User: The target is a bacterial polyketide cyclase.

Target sequence: MTYETRVRIEAPPERIWAVLADVAAWPRWTASMREVTPLSGAALAAGARVRIRQPRLPAAEWEVTRWAPGRGFTWVSRNPGLTVTADHLLDPAPDGATTLTLALRHRGPLAPVLRLLTGALTRRYLALEAAGLRRAAEQGPG

Starting nanobody, numbered sequentially: QVQLVESGGGLVQPGRSLRLSCAASGYDESTFFWAWYRQAPGKQRELVASIFNNKPNYYADSVKGRFTISRDNGKNTVYLQMNSLKPEDTAVYYCNVVGTQYWGQGTQVTVSS

Modelled complex:
Amino acid sequence: MTYETRVRIEAPPERIWAVLADVAAWPRWTASMREVTPLSGAALAAGARVRIRQPRLPAAEWEVTRWAPGRGFTWVSRNPGLTVTADHLLDPAPDGATTLTLALRHRGPLAPVLRLLTGALTRRYLALEAAGLRRAAEQGPG
Amino acid sequence: QVQLVESGGGLVQPGRSLRLSCAASGYDESTFFWAWYRQAPGKQRELVASIFNNKPNYYADSVKGRFTISRDNGKNTVYLQMNSLKPEDTAVYYCNVVGTQYWGQGTQVTVSS
């Protein structure tokens, strides 16, 4: 089960990455996040853990499994019967803009139930994250 | 802060019944999807049953027809009725809000002669 959204951002990948990498600040630019707390120190890398609180969803812990500055990252929330994977991909365009891809996957015996019950909310939250990141990256510092 | 307190476990003979309870506090609007898990010694925690609002939606094959998950309207309490207990049901049982890593202490169920 995969949810995906793509958006064009009028900014180079380095600027978008700077916004993405500061995960504790995400609630300032996306309404899909109430709180994002690094649990393994301030700098993120593969193996780092983060606690995320989102409106209408339970708080969850995520582990970074891929951390590629300027190109994207992946984190995974693992629970018995349910694994959720979220990918953040940055693809530069020839004209200096960037295509952002946000993807989220559910796996396990509870995945079909979760899709049925929360699918619309999941799509909304991906759209909010994408739009918020675009706004933050295009407006620049300040 | 979310708190989960499981109770109702004990030592029983095969073929008997137990009713487990899970009392929850500190929940917000996200607490409608519940599950019971169990962990036997040396094994990983496994999903046993789950319920959304008042509608059960999953049972492990090993417990189908014997266990029933339910929820009390107006209370943040989830139950697991365990009938026809077998020695292989011996485990610590945990309730959980699906998708979170918050766990209580669990309640021990021991089924033996």

Model: All structures and binding outcomes here are computed, not measured.

User: What happens with binder replacements S to E at position 50, F to V at 52 and V to T at 97?

Model: Predicted affinity decreases sharply. The parent's F52 and V97 contact target L117 and P58, but this design has no reliable pose. Placing a charge near target L110 may contribute.

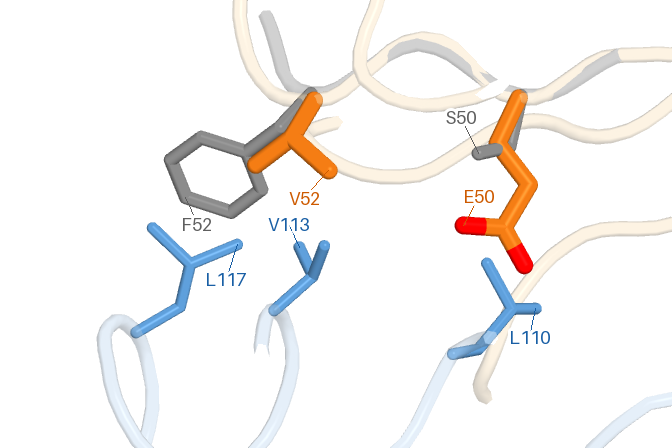
Replacements S to E at 50 and F to V at 52 (old gray, new orange) are overlaid on the parent pose near target L110, V113 and L117 (blue). The close-ups each come from a single predicted structure, whose polar contacts are dashed; the text counts only contacts that most of the models share.

User: And E to W at position 29 with G to I at 99?

Model: This underperforms badly in silico. Binder G99 originally hydrogen-bonds through its backbone to target N79. A branched side chain might crowd that spot, though the new pose is uncertain.

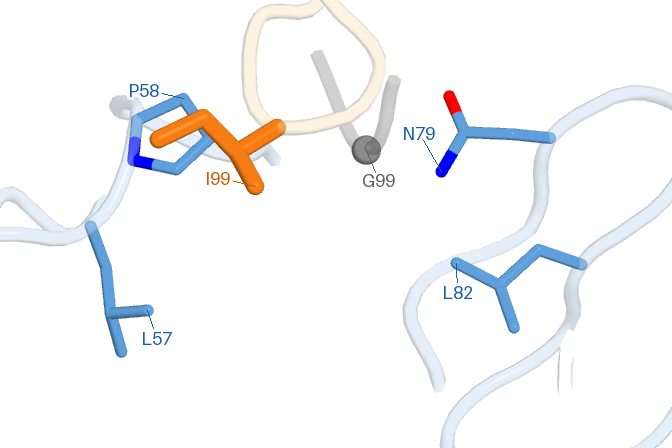
G to I at 99 is overlaid on the parent pose near target N79 and L82.

User: E to F at position 29, S to E at 30 and N to F at 57?

Model: Computed binding goes down. Binder F29 gains target P58, and F57 adds L110 to its V113 contact. However, binder residue 30 leaves target P58 and binder Q101 loses its hydrogen bond to N79, perhaps outweighing those gains.

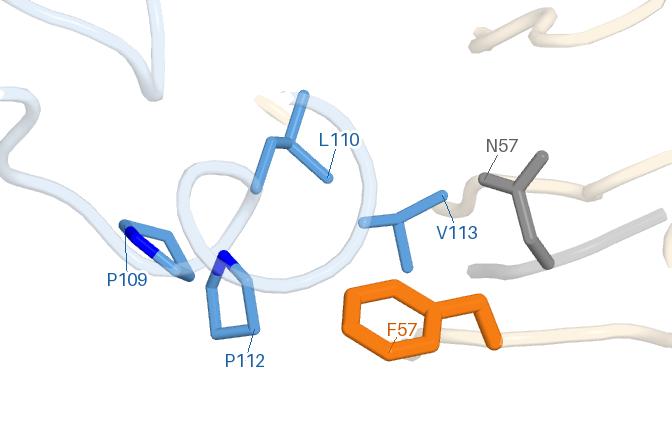
N to F at 57 appears beside target L110 and V113.

User: Y to F at position 58, G to Y at 99 and T to W at 100?

Model: The design comes out far behind in the prediction, with no trustworthy placement. Two large rings may not fit where binder G99 and T100 meet target N79 and P58.

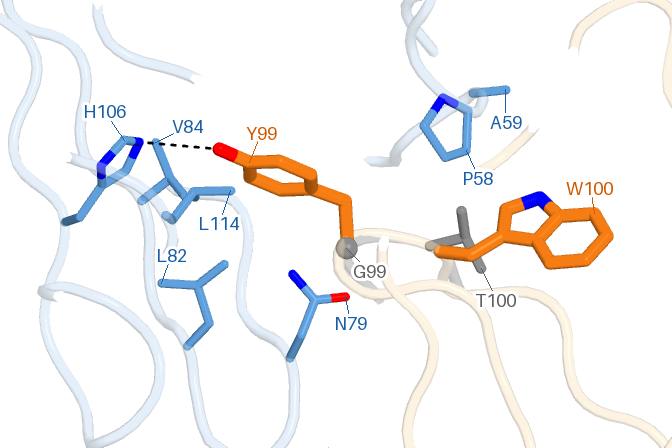
G to Y at 99 and T to W at 100 appear with target P58 and N79.

User: E to N at position 29, Q to T at 101 and Y to W at 102?

Model: Predicted binding is greatly reduced, and the pose is unresolved. The parent's Q101 hydrogen-bonds to target S77, N79 and the backbones of E61 and R78, which shorter threonine may not reach.

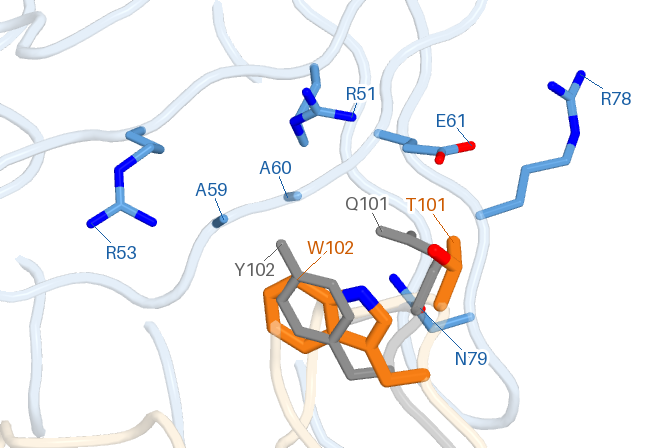
Q to T at 101 and Y to W at 102 appear with target A59, E61 and N79.

User: S to D at position 50 with Y to R at 58?

Model: Computed binding goes down steeply, leaving no dependable pose. The parent's Y58 rests on target P109 and L110, a nonpolar patch that probably suits charges poorly.

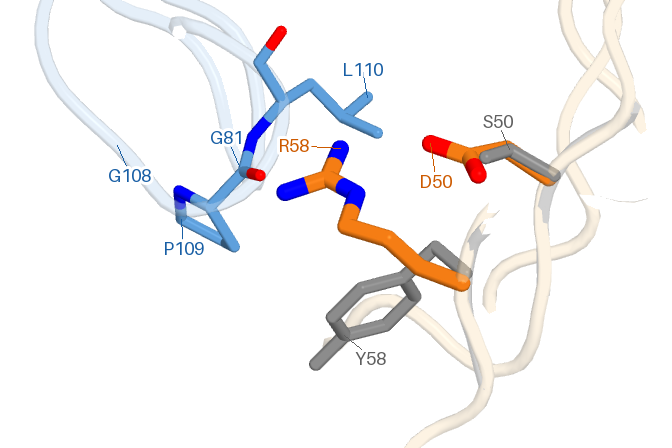
S to D at 50 and Y to R at 58 are overlaid on the parent pose near target P109 and L110.

User: V to S at position 98, G to D at 99 and T to Y at 100?

Model: Predicted affinity decreases greatly. Binder V98 originally contacts target L110, and polar residues may spoil that packing, but the new contacts cannot be established.

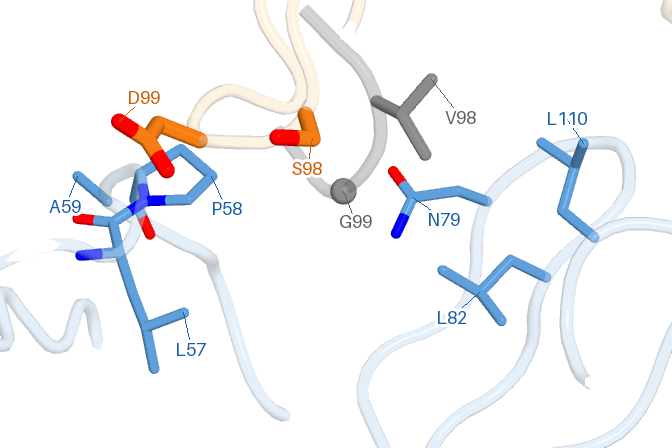
V to S at 98 and G to D at 99 are overlaid on the parent pose near target N79 and L110.

User: F to L at position 33 with F to V at 52?

Model: This outperforms the parent sequence in silico and replaces it. Binder L33 keeps target V113 but drops L114, and V52 keeps L117. Smaller side chains may let the surfaces settle together, since binder F32 gains target L117 and T118, and binder V98 gains L82.

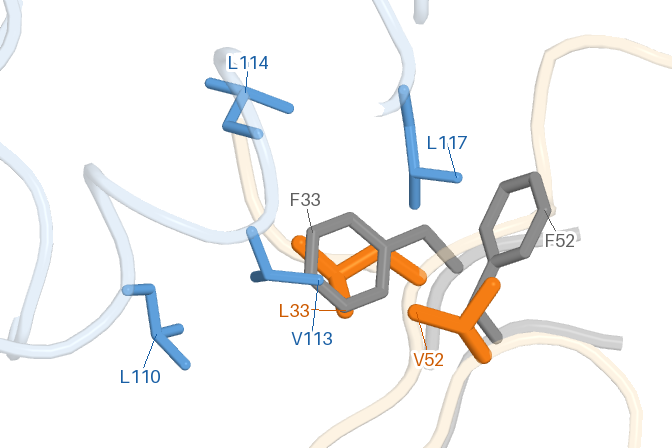
F to L at 33 and F to V at 52 appear with target V113, L114 and L117.

User: S to V at position 30, T to S at 100 and Q to P at 101?

Model: Predicted affinity increases, making this the parent sequence. The contacts do not explain why: binder P101 retains target E61, but residue 30 loses most of its packing, F32 leaves target L117 and T118, and Y37 loses its hydrogen bond to target P80.

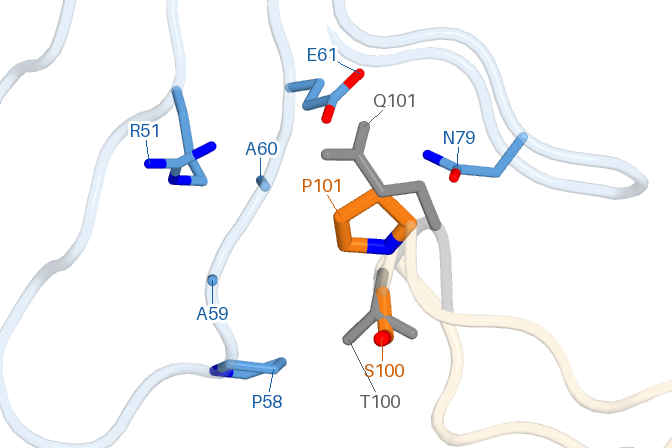
T to S at 100 and Q to P at 101 appear with target A59, E61 and N79.

User: S to N at position 50, Y to F at 58 and Y to L at 102?

Model: It underperforms heavily in silico, without a credible pose. The parent's S50 and Y102 only graze the target, while Y58 lies against target P109 and L110. No single replacement can be blamed.

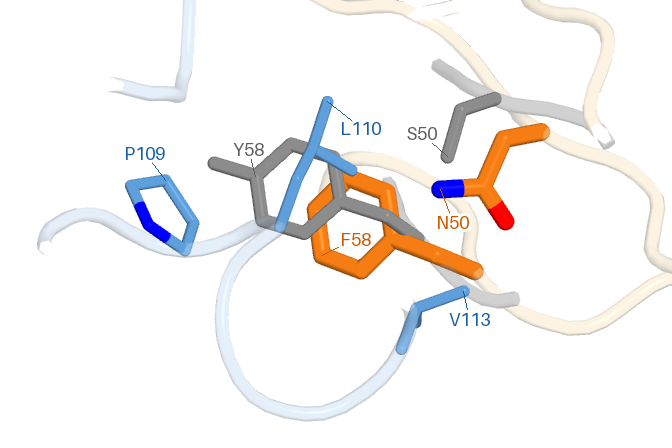
S to N at 50 and Y to F at 58 appear with target P109 and L110.

User: N to I at position 57 with S to L at 100?

Model: Predicted binding is much reduced, which the contacts leave unexplained. Binder I57 still meets target V113, and L100, like serine, only brushes the target around A59 and N79.

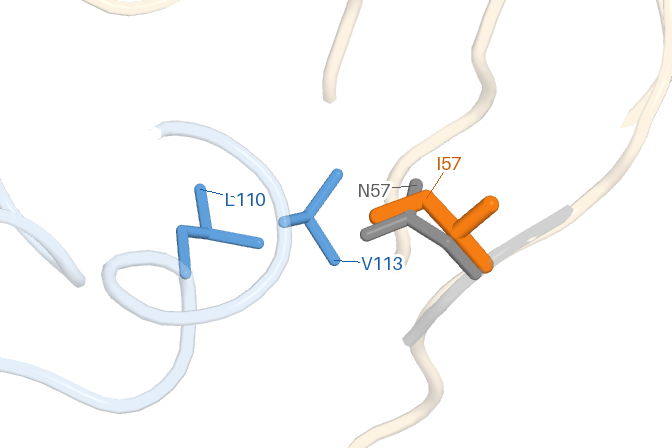
N to I at 57 appears beside target L110 and V113.

User: S to R at position 50, S to T at 100 and Y to F at 102?

Model: Computed binding goes far down, with no clear pose. Binder S50 sits beside target L110, where long, charged arginine may be hard to accommodate.

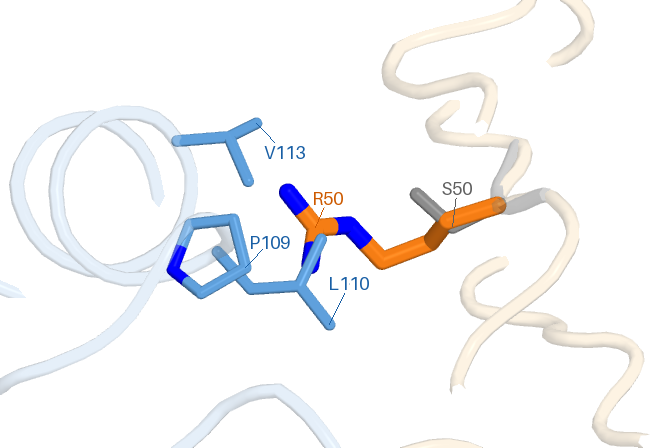
S to R at 50 is overlaid on the parent pose near target L110.

User: L to P at position 33, Y to H at 58 and S to N at 100?

Model: This comes out behind in the prediction. Binder residue 33 shifts from target V113 to L114 and L117, while H58 keeps target P109 but loses L110. Proline may also distort the loop.

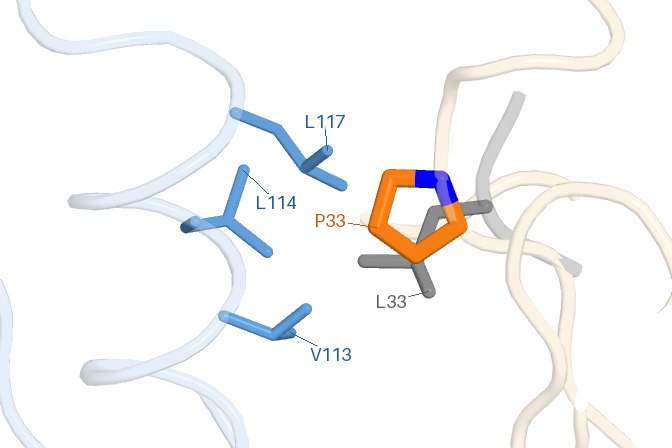
L to P at 33 appears with target V113, L114 and L117.

User: Y to D at position 58 with G to N at 99?

Model: Predicted affinity decreases substantially. Binder N99 gains hydrogen bonds to target S77 and N79 and contact with L82, but D58 abandons target P109 and L110. Losing the aromatic packing plausibly costs more.

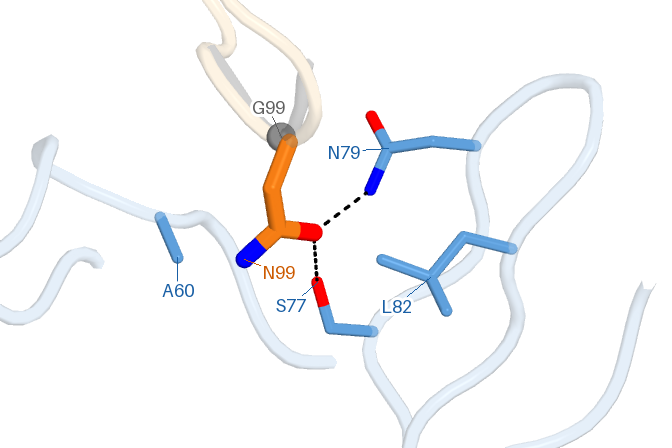
G to N at 99 appears with target S77, N79 and L82.

User: N to S at position 57 with V to L at 97?

Model: Predicted binding is essentially unchanged, so the parent sequence stays. Binder S57 and L97 preserve the contacts with target V113 and P58, suggesting some tolerance.

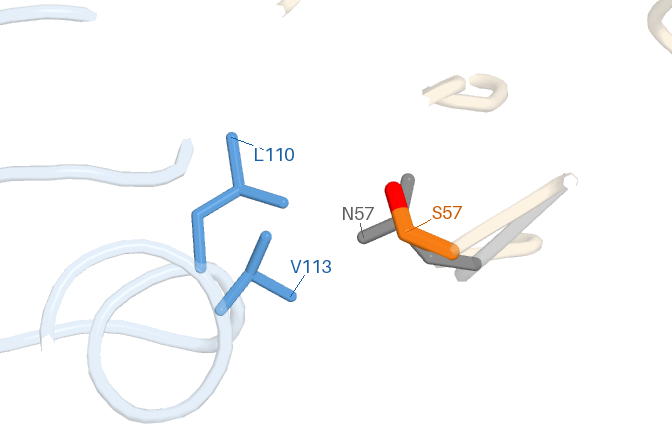
N to S at 57 appears beside target L110 and V113.

User: L to P at position 33 with Y to K at 58?

Model: The design underperforms in silico. Binder P33 trades target V113 for L117, and K58 only skims target P109 and L110, probably covering them less well than a ring.

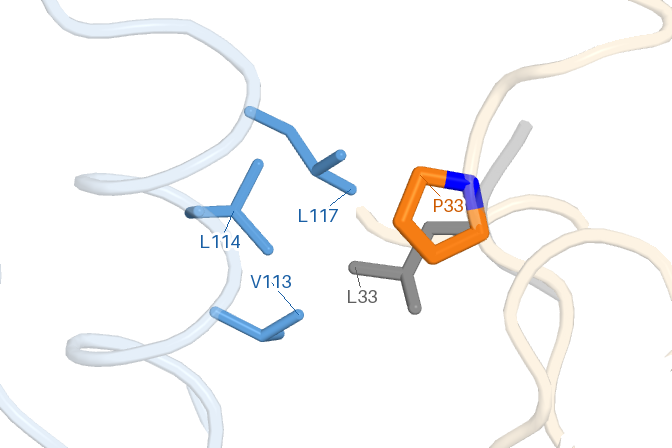
L to P at 33 appears beside target V113 and L117.

User: E to I at position 29, W to M at 34 and P to V at 101?

Model: Computed binding goes up, and this becomes the parent sequence. Binder V101 keeps target E61, adds A59 and A60, and forms a backbone-to-backbone hydrogen bond with A59, plausibly using the amide hydrogen proline lacks. Binder Y27 and S100 gain target P58, and Y37 regains its bond to P80. Binder I29 and M34 make no lasting contact but could contribute indirectly.

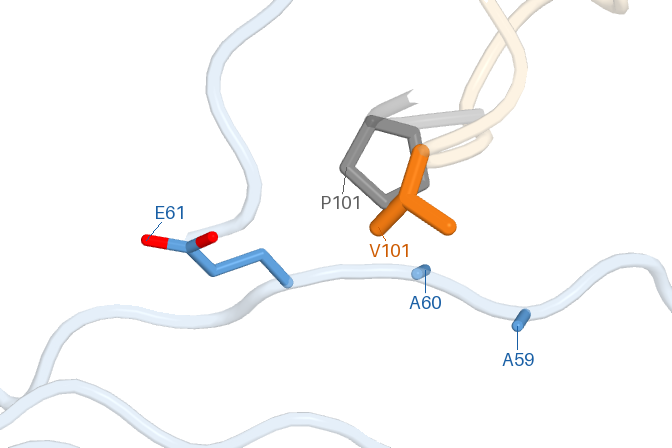
P to V at 101 appears with target A59, A60 and E61.

User: Y to N at position 27 with S to T at 100?

Model: It comes out far behind in the prediction. Binder T100 keeps target P58 and V30 gains it, but residues 27 and 32 lose it, suggesting that aromatic cover matters there. Binder L33 and N57 also lose target L110 and V113, respectively.

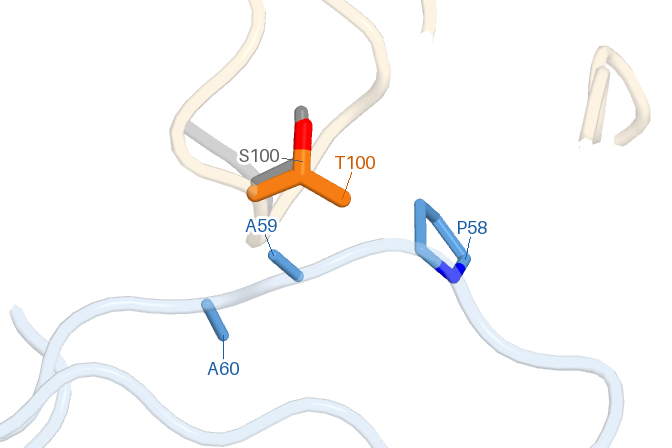
S to T at 100 appears with target P58, A59 and A60.

User: Which design is best overall?

Model: The one carrying I29, V30, L33, M34, V52, S100 and V101, which far outperforms the start in silico.

Final sequence: QVQLVESGGGLVQPGRSLRLSCAASGYDIVTFLMAWYRQAPGKQRELVASIVNNKPNYYADSVKGRFTISRDNGKNTVYLQMNSLKPEDTAVYYCNVVGSVYWGQGTQVTVSS

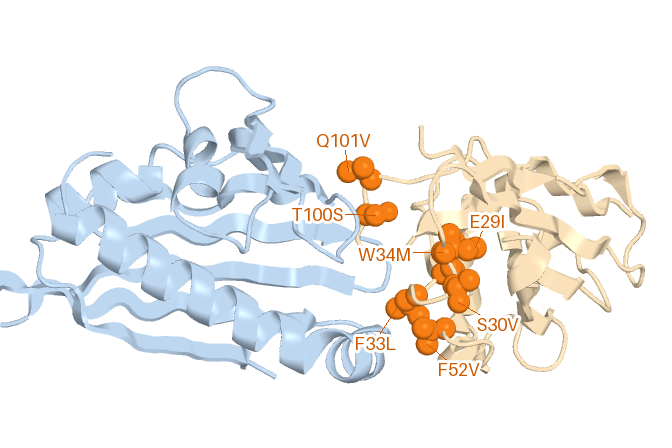
The final complex shows the target in pale blue, the binder in pale orange and side chains differing from the start as orange spheres.

User: What does this target want from a binder?

Model: The predictions favor mostly nonpolar packing. Target P109 and helical L110, V113 and L117 take aliphatic binder L33, L47, V52 and V98, alongside Y58 and a small polar residue at 57. Target P58 is surrounded by binder aromatics Y27, F32 and Y102, plus V97 and S100. Binder V101 bonds to the backbone of target A59, while framework Y37, R45 and W103 hold target P80.

They also favor keeping binder S50, G99 and S100 small, retaining tyrosine at 27 and 58, and avoiding proline at 33 or charges near target L110. Every design combines replacements, so these individual preferences remain inferences.